Student: What surface does this nanobody cover on its target, an ABM domain-containing protein from Pseudomonadota?

The target sequence is: MTAPITVIAQIKLAKGKTEKDLLTASDAFEVGFASKQPGILRRELVRKPDGTYLDVVKFRSANDMDVVIEKEKTSEICHAFFSVMDMTDEEFEVCQSLKTYE

The starting binder is: QWQLVESGGGLVQAGGSLRLSCTASGFTVSLKIVGWYRQTAGNEREWVAFIFIGGSTHYADSVKGRFTISRDNAKNTVYLQMNSLKPEDTAVYYCATLKGLYWAGLGEMTYWGQGTPVTVSS

The two are predicted to dock like this:
Amino acid sequence: MTAPITVIAQIKLAKGKTEKDLLTASDAFEVGFASKQPGILRRELVRKPDGTYLDVVKFRSANDMDVVIEKEKTSEICHAFFSVMDMTDEEFEVCQSLKTYE
Amino acid sequence: QWQLVESGGGLVQAGGSLRLSCTASGFTVSLKIVGWYRQTAGNEREWVAFIFIGGSTHYADSVKGRFTISRDNAKNTVYLQMNSLKPEDTAVYYCATLKGLYWAGLGEMTYWGQGTPVTVSS
Repeated sequence: MTAPITVIAQIKLAKGKTEKDLLTASDAFEVGFASKQPGILRRELVRKPDGTYLDVVKFRSANDMDVVIEKEKTSEICHAFFSVMDMTDEEFEVCQSLKTYE
Repeated sequence: QWQLVESGGGLVQAGGSLRLSCTASGFTVSLKIVGWYRQTAGNEREWVAFIFIGGSTHYADSVKGRFTISRDNAKNTVYLQMNSLKPEDTAVYYCATLKGLYWAGLGEMTYWGQGTPVTVSS
């Protein structure tokens, strides 16, 4: 429970939203929320060949992820970020972070 | 392929206790947010308790201090220990899991069990 984890969250754009909308919302989310969470160590937003996206997030621990998810519940900035996504097809994977090279 | 099977419901007198079980197959309960909901006839399902991936627990105000959610990862099972039961707790109790990571609302669970009825007599 104290080991770092990497979460791979799938993102599909909501109807009528563009990649530019996603990037703008992701920037606001980073500045106003994610960068302020000691439990979020790294985020990387990527586009897959099929045109969908992944948000790859390294958390300090599974417990820290729980804290972040609880804070998202009442965060207007987070809800604005979620509004650019199609939440009906959302999936994620939780992985142990074995090594990070920088 | 994913299944959730609830058990442990029944008839109990007010002030009594029950423990509900939710056994999962096709996925690992410790890698998902798992929760309990309940529903009375003619009403929407309401959330009762969640256990998060890191193990933190959350409860509706109406059950705080009386109900305890827990999990046994070796049995791939989530429990709801219900103490000091009231007639208002009478409902069909459902186990459910959230497919996605992002918190969009308590009604966004995508996989549900069949439900286990609980009746609390006065």

Tutor: It covers a helical face and the neighboring loop and strand. Numbering each chain sequentially, the binder's CDR2 hydrogen-bonds to target Asp66, while CDR3 reaches target Ile69, Lys73, Phe82 and the stretch from Met87 to Phe92. Every structure and outcome here is computed, not measured in a lab.

Student: Is p.Phe52Leu worth making in the binder?

Tutor: Probably, yes; a gain in binding is predicted. In CDR2, Phe52 rests against target Asp66 and Ile69, whereas leucine keeps only Asp66. Nearby, binder Ser56 now packs against that aspartate, so the smaller side chain may let the loop settle. This mutant becomes the parent sequence, the base for further substitutions.

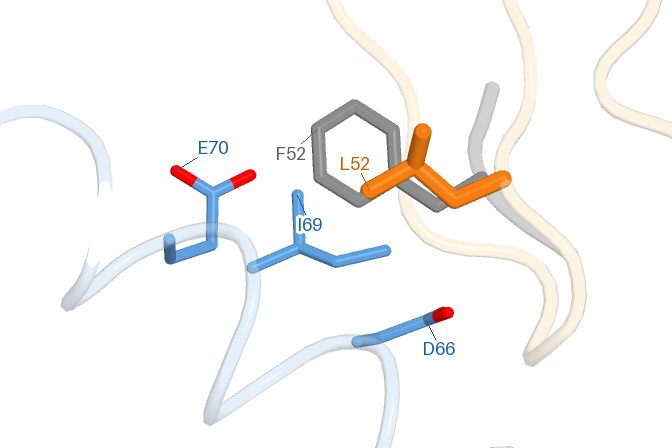
Binder p.Phe52Leu, old side chain gray and new orange, with target Asp66, Ile69 and Glu70 in blue. Throughout, dashed lines are the polar contacts of just the one model drawn; a bond that most other predictions lack is treated as absent in the text.

Student: How would p.Ile53Pro with p.Tyr102Pro change the interaction?

Tutor: They would likely weaken it. Binder Ile53 packs against target Met65 and Val94 and makes a backbone hydrogen bond to Asp66; proline, lacking an amide hydrogen, only grazes them. In CDR3, position 102 loses target Met87. Neither substitution can be blamed alone.

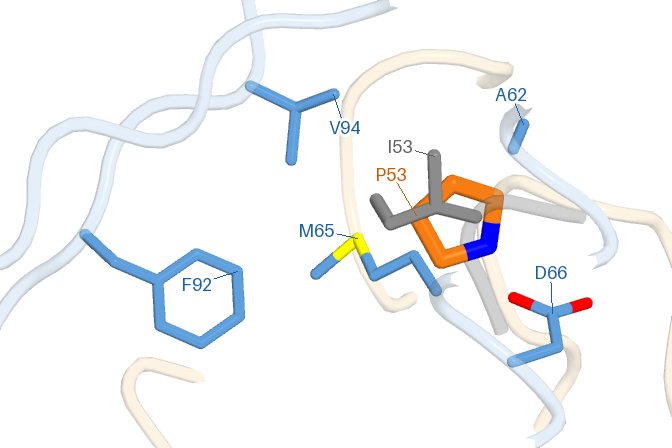
Binder p.Ile53Pro with target Met65, Asp66 and Val94.

Student: Is the p.Gly100Lys mutant going to bind worse?

Tutor: No, about equally, by prediction. This CDR3 glycine skims target Glu90 and Phe92, while lysine lies against Met87 and Thr88 and hydrogen-bonds to the Met87 backbone. The added contacts bring no evident benefit, so glycine stays.

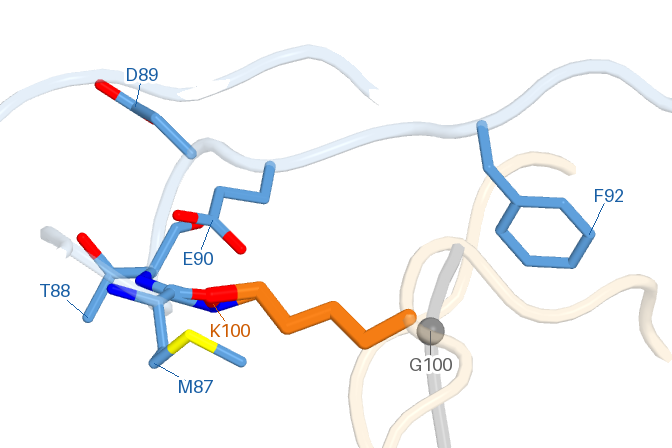
Binder p.Gly100Lys with target Met87, Thr88 and Glu90.

Student: What happens with p.Gly54Ser and p.Lys99Asp?

Tutor: Predicted binding gets much weaker, with no reliable pose. In the parent sequence, Gly54 bonds through its backbone to target Asp66, and Lys99 forms a salt bridge with target Asp89. Crowding, charge repulsion or both could be responsible.

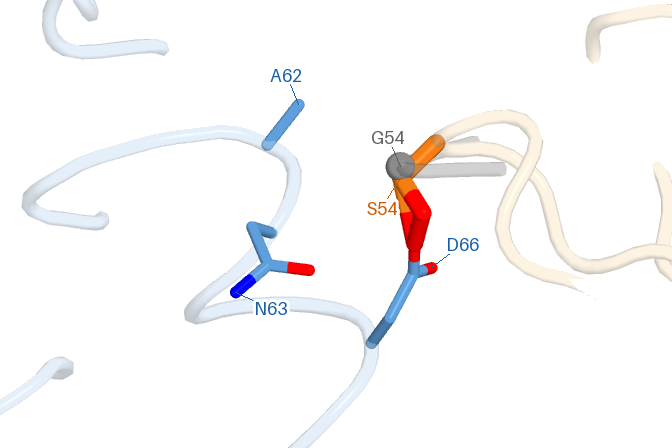
Binder p.Gly54Ser with target Ala62, Asn63 and Asp66.

Student: Is p.Gly54Ala worth it?

Tutor: Probably not; binding is predicted to fall. Alanine keeps the bond to target Asp66 and adds packing there and on Ala62 and Asn63. Perhaps even a methyl group strains this turn.

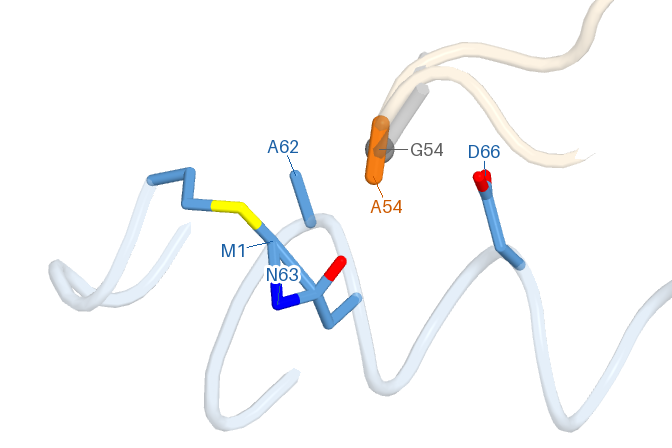
Binder p.Gly54Ala with target Ala62, Asn63 and Asp66.

Student: How would p.Ile33Leu change the interaction?

Tutor: It likely wouldn't. Either hydrophobic isomer at this CDR1 position leans on target Phe92, and the parent sequence keeps isoleucine.

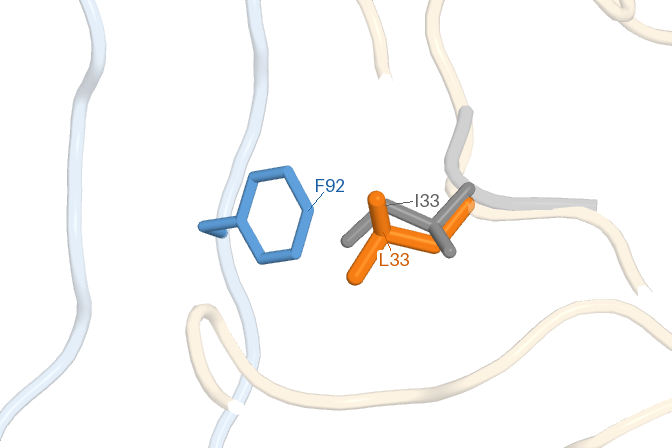
Binder p.Ile33Leu with target Phe92.

Student: Will the mutant with p.Leu101Lys and p.Trp103Asp bind worse?

Tutor: Yes, far worse, according to the prediction, which cannot place the binder with confidence. Binder Leu101 and Trp103 both cover target Ile69, and the tryptophan also meets Lys73. Charges probably suit that greasy patch poorly, though the two effects aren't separated.

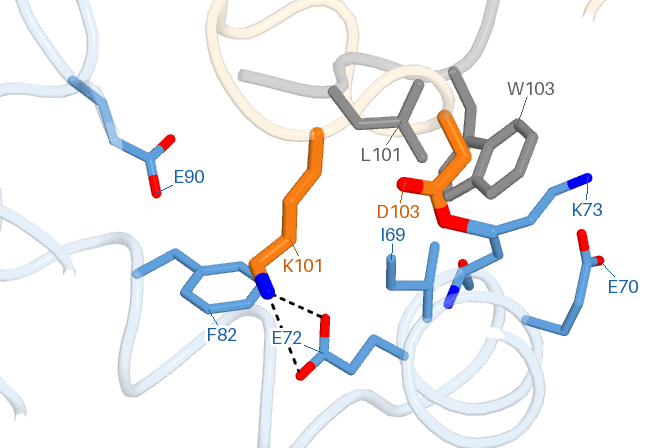
Binder p.Leu101Lys and p.Trp103Asp with target Ile69, Lys73 and Phe82.

Student: What happens if we go with p.Leu52Ile?

Tutor: Modelled binding drops sharply. Leucine sits against target Asp66, but isoleucine yields no trustworthy pose. Branching next to the backbone may disturb the loop.

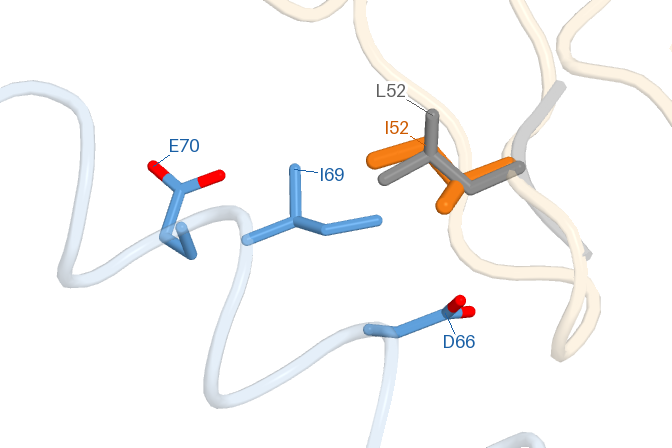
Binder p.Leu52Ile with target Asp66, Ile69 and Glu70.

Student: I'm thinking about p.Gly54Arg. Worth it?

Tutor: Probably not; a large loss is predicted, and the binder's placement becomes uncertain. Arginine could in principle pair with target Asp66, but its bulk may not fit where glycine's backbone bonds to that residue.

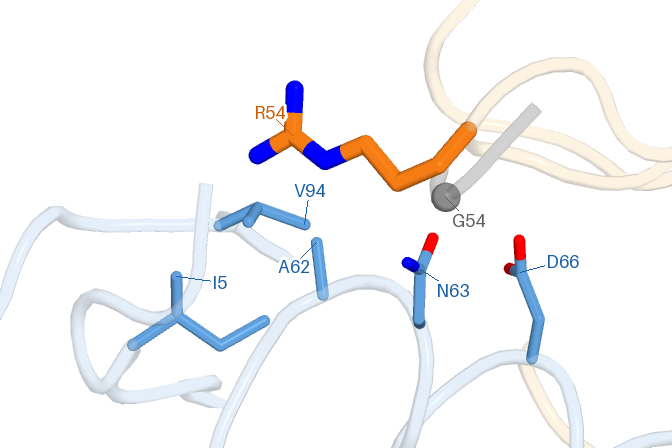
Binder p.Gly54Arg with target Ala62, Asn63 and Asp66.

Student: How would p.Tyr102Pro with p.Glu108Asn change the interaction?

Tutor: They are expected to strengthen it. Proline gives up tyrosine's contact with target Met87, but binder Leu101 gains target Phe92. Also in CDR3, Glu108 only brushes target Thr88, whereas asparagine hydrogen-bonds to target Glu90. Removing a negative charge near this acidic loop may help, although neither substitution is tested alone. Both join the parent sequence.

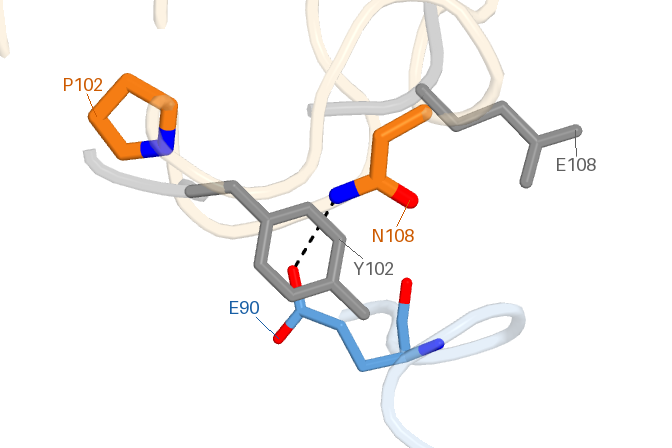
Binder p.Tyr102Pro and p.Glu108Asn with target Glu90, the old binder overlaid on the new pose.

Student: Is the p.Ala104Phe mutant going to bind worse?

Tutor: No, it is predicted to bind better. This CDR3 alanine hardly reaches target Glu90, while phenylalanine packs against target Phe82 and Met87, plausibly burying hydrophobic surface. Binder Trp103 also gains a hydrogen bond to the backbone of target Ile69. The substitution is carried forward.

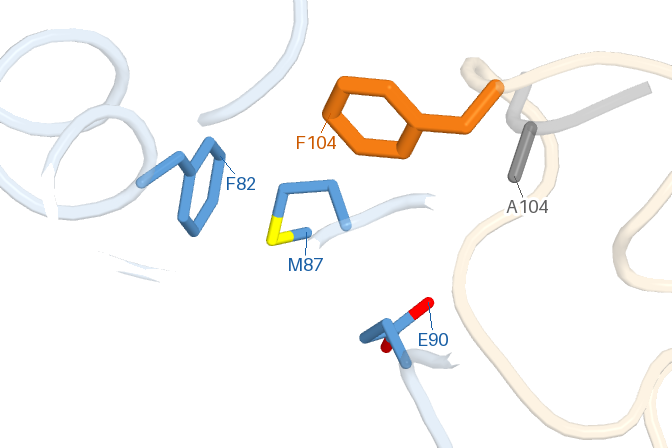
Binder p.Ala104Phe with target Phe82, Met87 and Glu90.

Student: What happens to binding with p.Gly105Ser?

Tutor: Nothing really; the prediction is roughly unchanged. Glycine has no lasting contact at this CDR3 position, and serine merely grazes target Met87. It isn't kept.

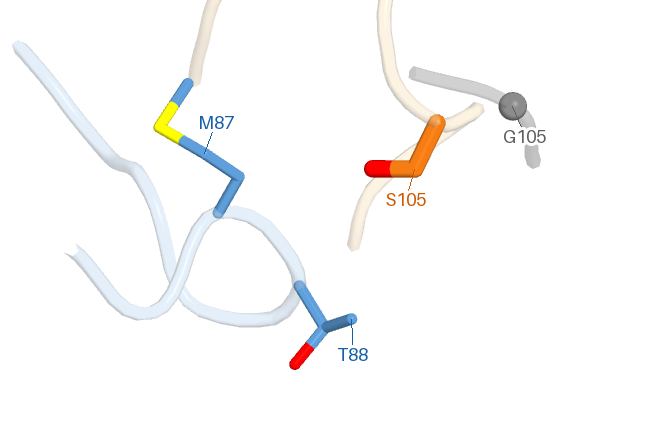
Binder p.Gly105Ser with target Met87 and Thr88.

Student: Are p.Gly55Asn and p.Pro102Trp worth making together?

Tutor: Probably not; binding is predicted to fall steeply. Position 55 keeps its backbone bond to target Asp66. Tryptophan packs against target Ile69, which proline only skims, but binder Trp103 loses its hydrogen bond there. These modest changes don't fully explain the drop or single out either substitution.

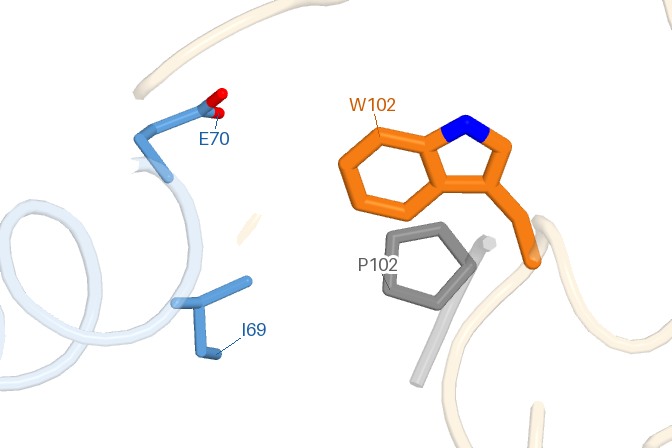
Binder p.Pro102Trp with target Ile69 and Glu70.

Student: How would p.Thr28Ala change the interaction?

Tutor: No real change is expected. Neither residue at this CDR1 position makes steady contact with the target, and threonine stays.

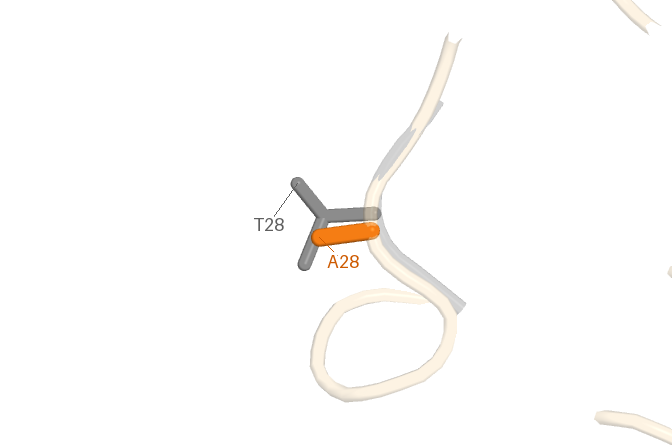
Binder p.Thr28Ala, with no target residue close enough to draw.

Student: Will the p.Leu52Tyr mutant bind worse?

Tutor: Yes, worse, as modelled. Tyrosine keeps leucine's contacts with target Asp66 and Glu70, adds Ile69 and hydrogen-bonds to Glu70. However, binder His58 loses its own bond to Glu70, and binder Trp103 its bond to Ile69. As with phenylalanine, a ring here may unsettle its neighbors.

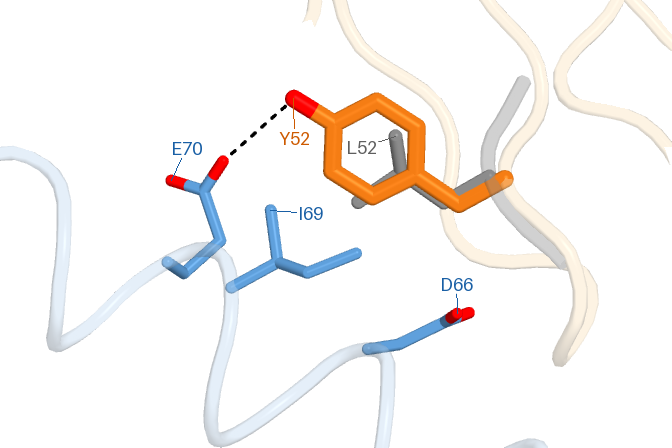
Binder p.Leu52Tyr with target Asp66, Ile69 and Glu70.

Student: What happens if we go with p.Gly54Pro?

Tutor: Predicted binding gets far weaker, leaving no dependable pose. Proline cannot donate glycine's backbone hydrogen bond to target Asp66, and its rigid ring probably distorts the turn.

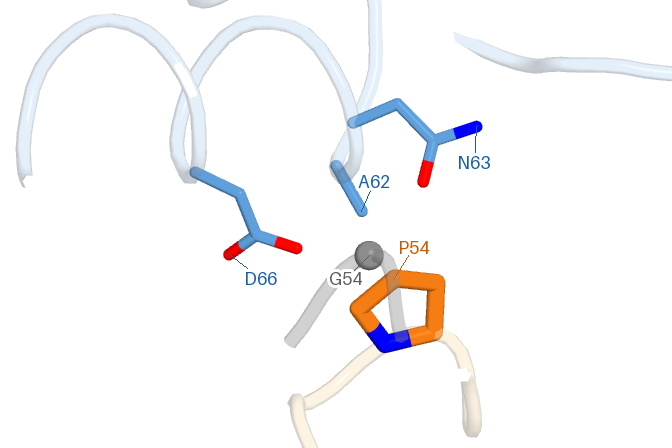
Binder p.Gly54Pro with target Ala62, Asn63 and Asp66.

Student: Is p.Leu31Phe worth it?

Tutor: Not for binding; no change is expected. In CDR1, leucine lightly touches target Val94 and Gln96. Phenylalanine rests more firmly on Val94 without apparent benefit, so leucine stays.

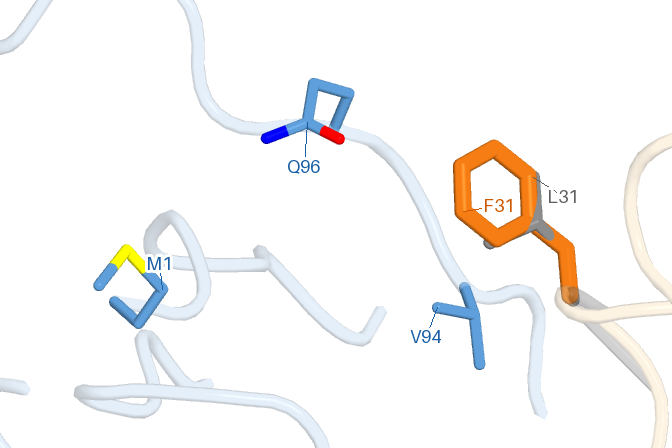
Binder p.Leu31Phe with target Val94 and Gln96.

Student: Which design comes out best overall?

Tutor: The one carrying p.Phe52Leu, p.Tyr102Pro, p.Ala104Phe and p.Glu108Asn. It is predicted to bind far better than the starting binder, with a confidently modelled interface.

Its sequence is: QWQLVESGGGLVQAGGSLRLSCTASGFTVSLKIVGWYRQTAGNEREWVAFILIGGSTHYADSVKGRFTISRDNAKNTVYLQMNSLKPEDTAVYYCATLKGLPWFGLGNMTYWGQGTPVTVSS

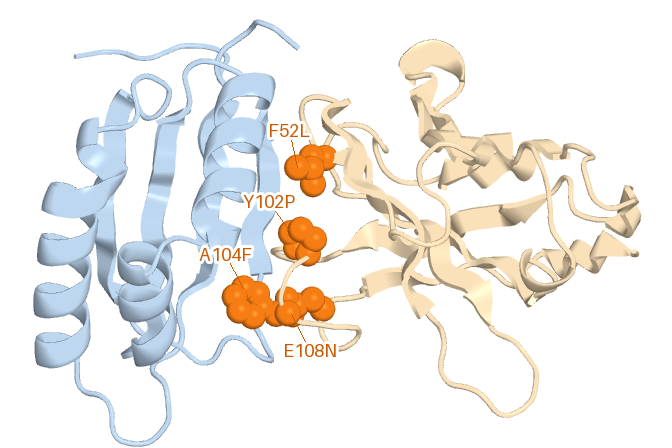
The final complex, target pale blue and binder pale orange, with side chains that differ from the start as orange spheres.

Student: So what does this target want from a binder?

Tutor: The predictions favor a compact CDR2 whose backbone, from Ile53 through Gly54 and Gly55 to Ser56, hydrogen-bonds to target Asp66. Leucine fits best of the residues tried at binder position 52, with His58 bonding to target Glu70.

In CDR3, they favor hydrophobic Leu101, Trp103 and Phe104 over the patch formed by target Ile69, Phe82, Met87 and Phe92. The target's acidic loop appears to suit positive or neutral polar partners, with binder Lys99 meeting Asp89 and binder Asn108 meeting Glu90.

They argue against replacing binder Gly54, and against aromatic residues or isoleucine at 52. Evidence from paired substitutions, which is less certain, also discourages proline at 53, aspartate at 99, charges at 101 and 103, and asparagine at 55 with tryptophan at 102. Extra contacts alone aren't enough: the predictions favor covering the hydrophobic patch while preserving the surrounding hydrogen bonds.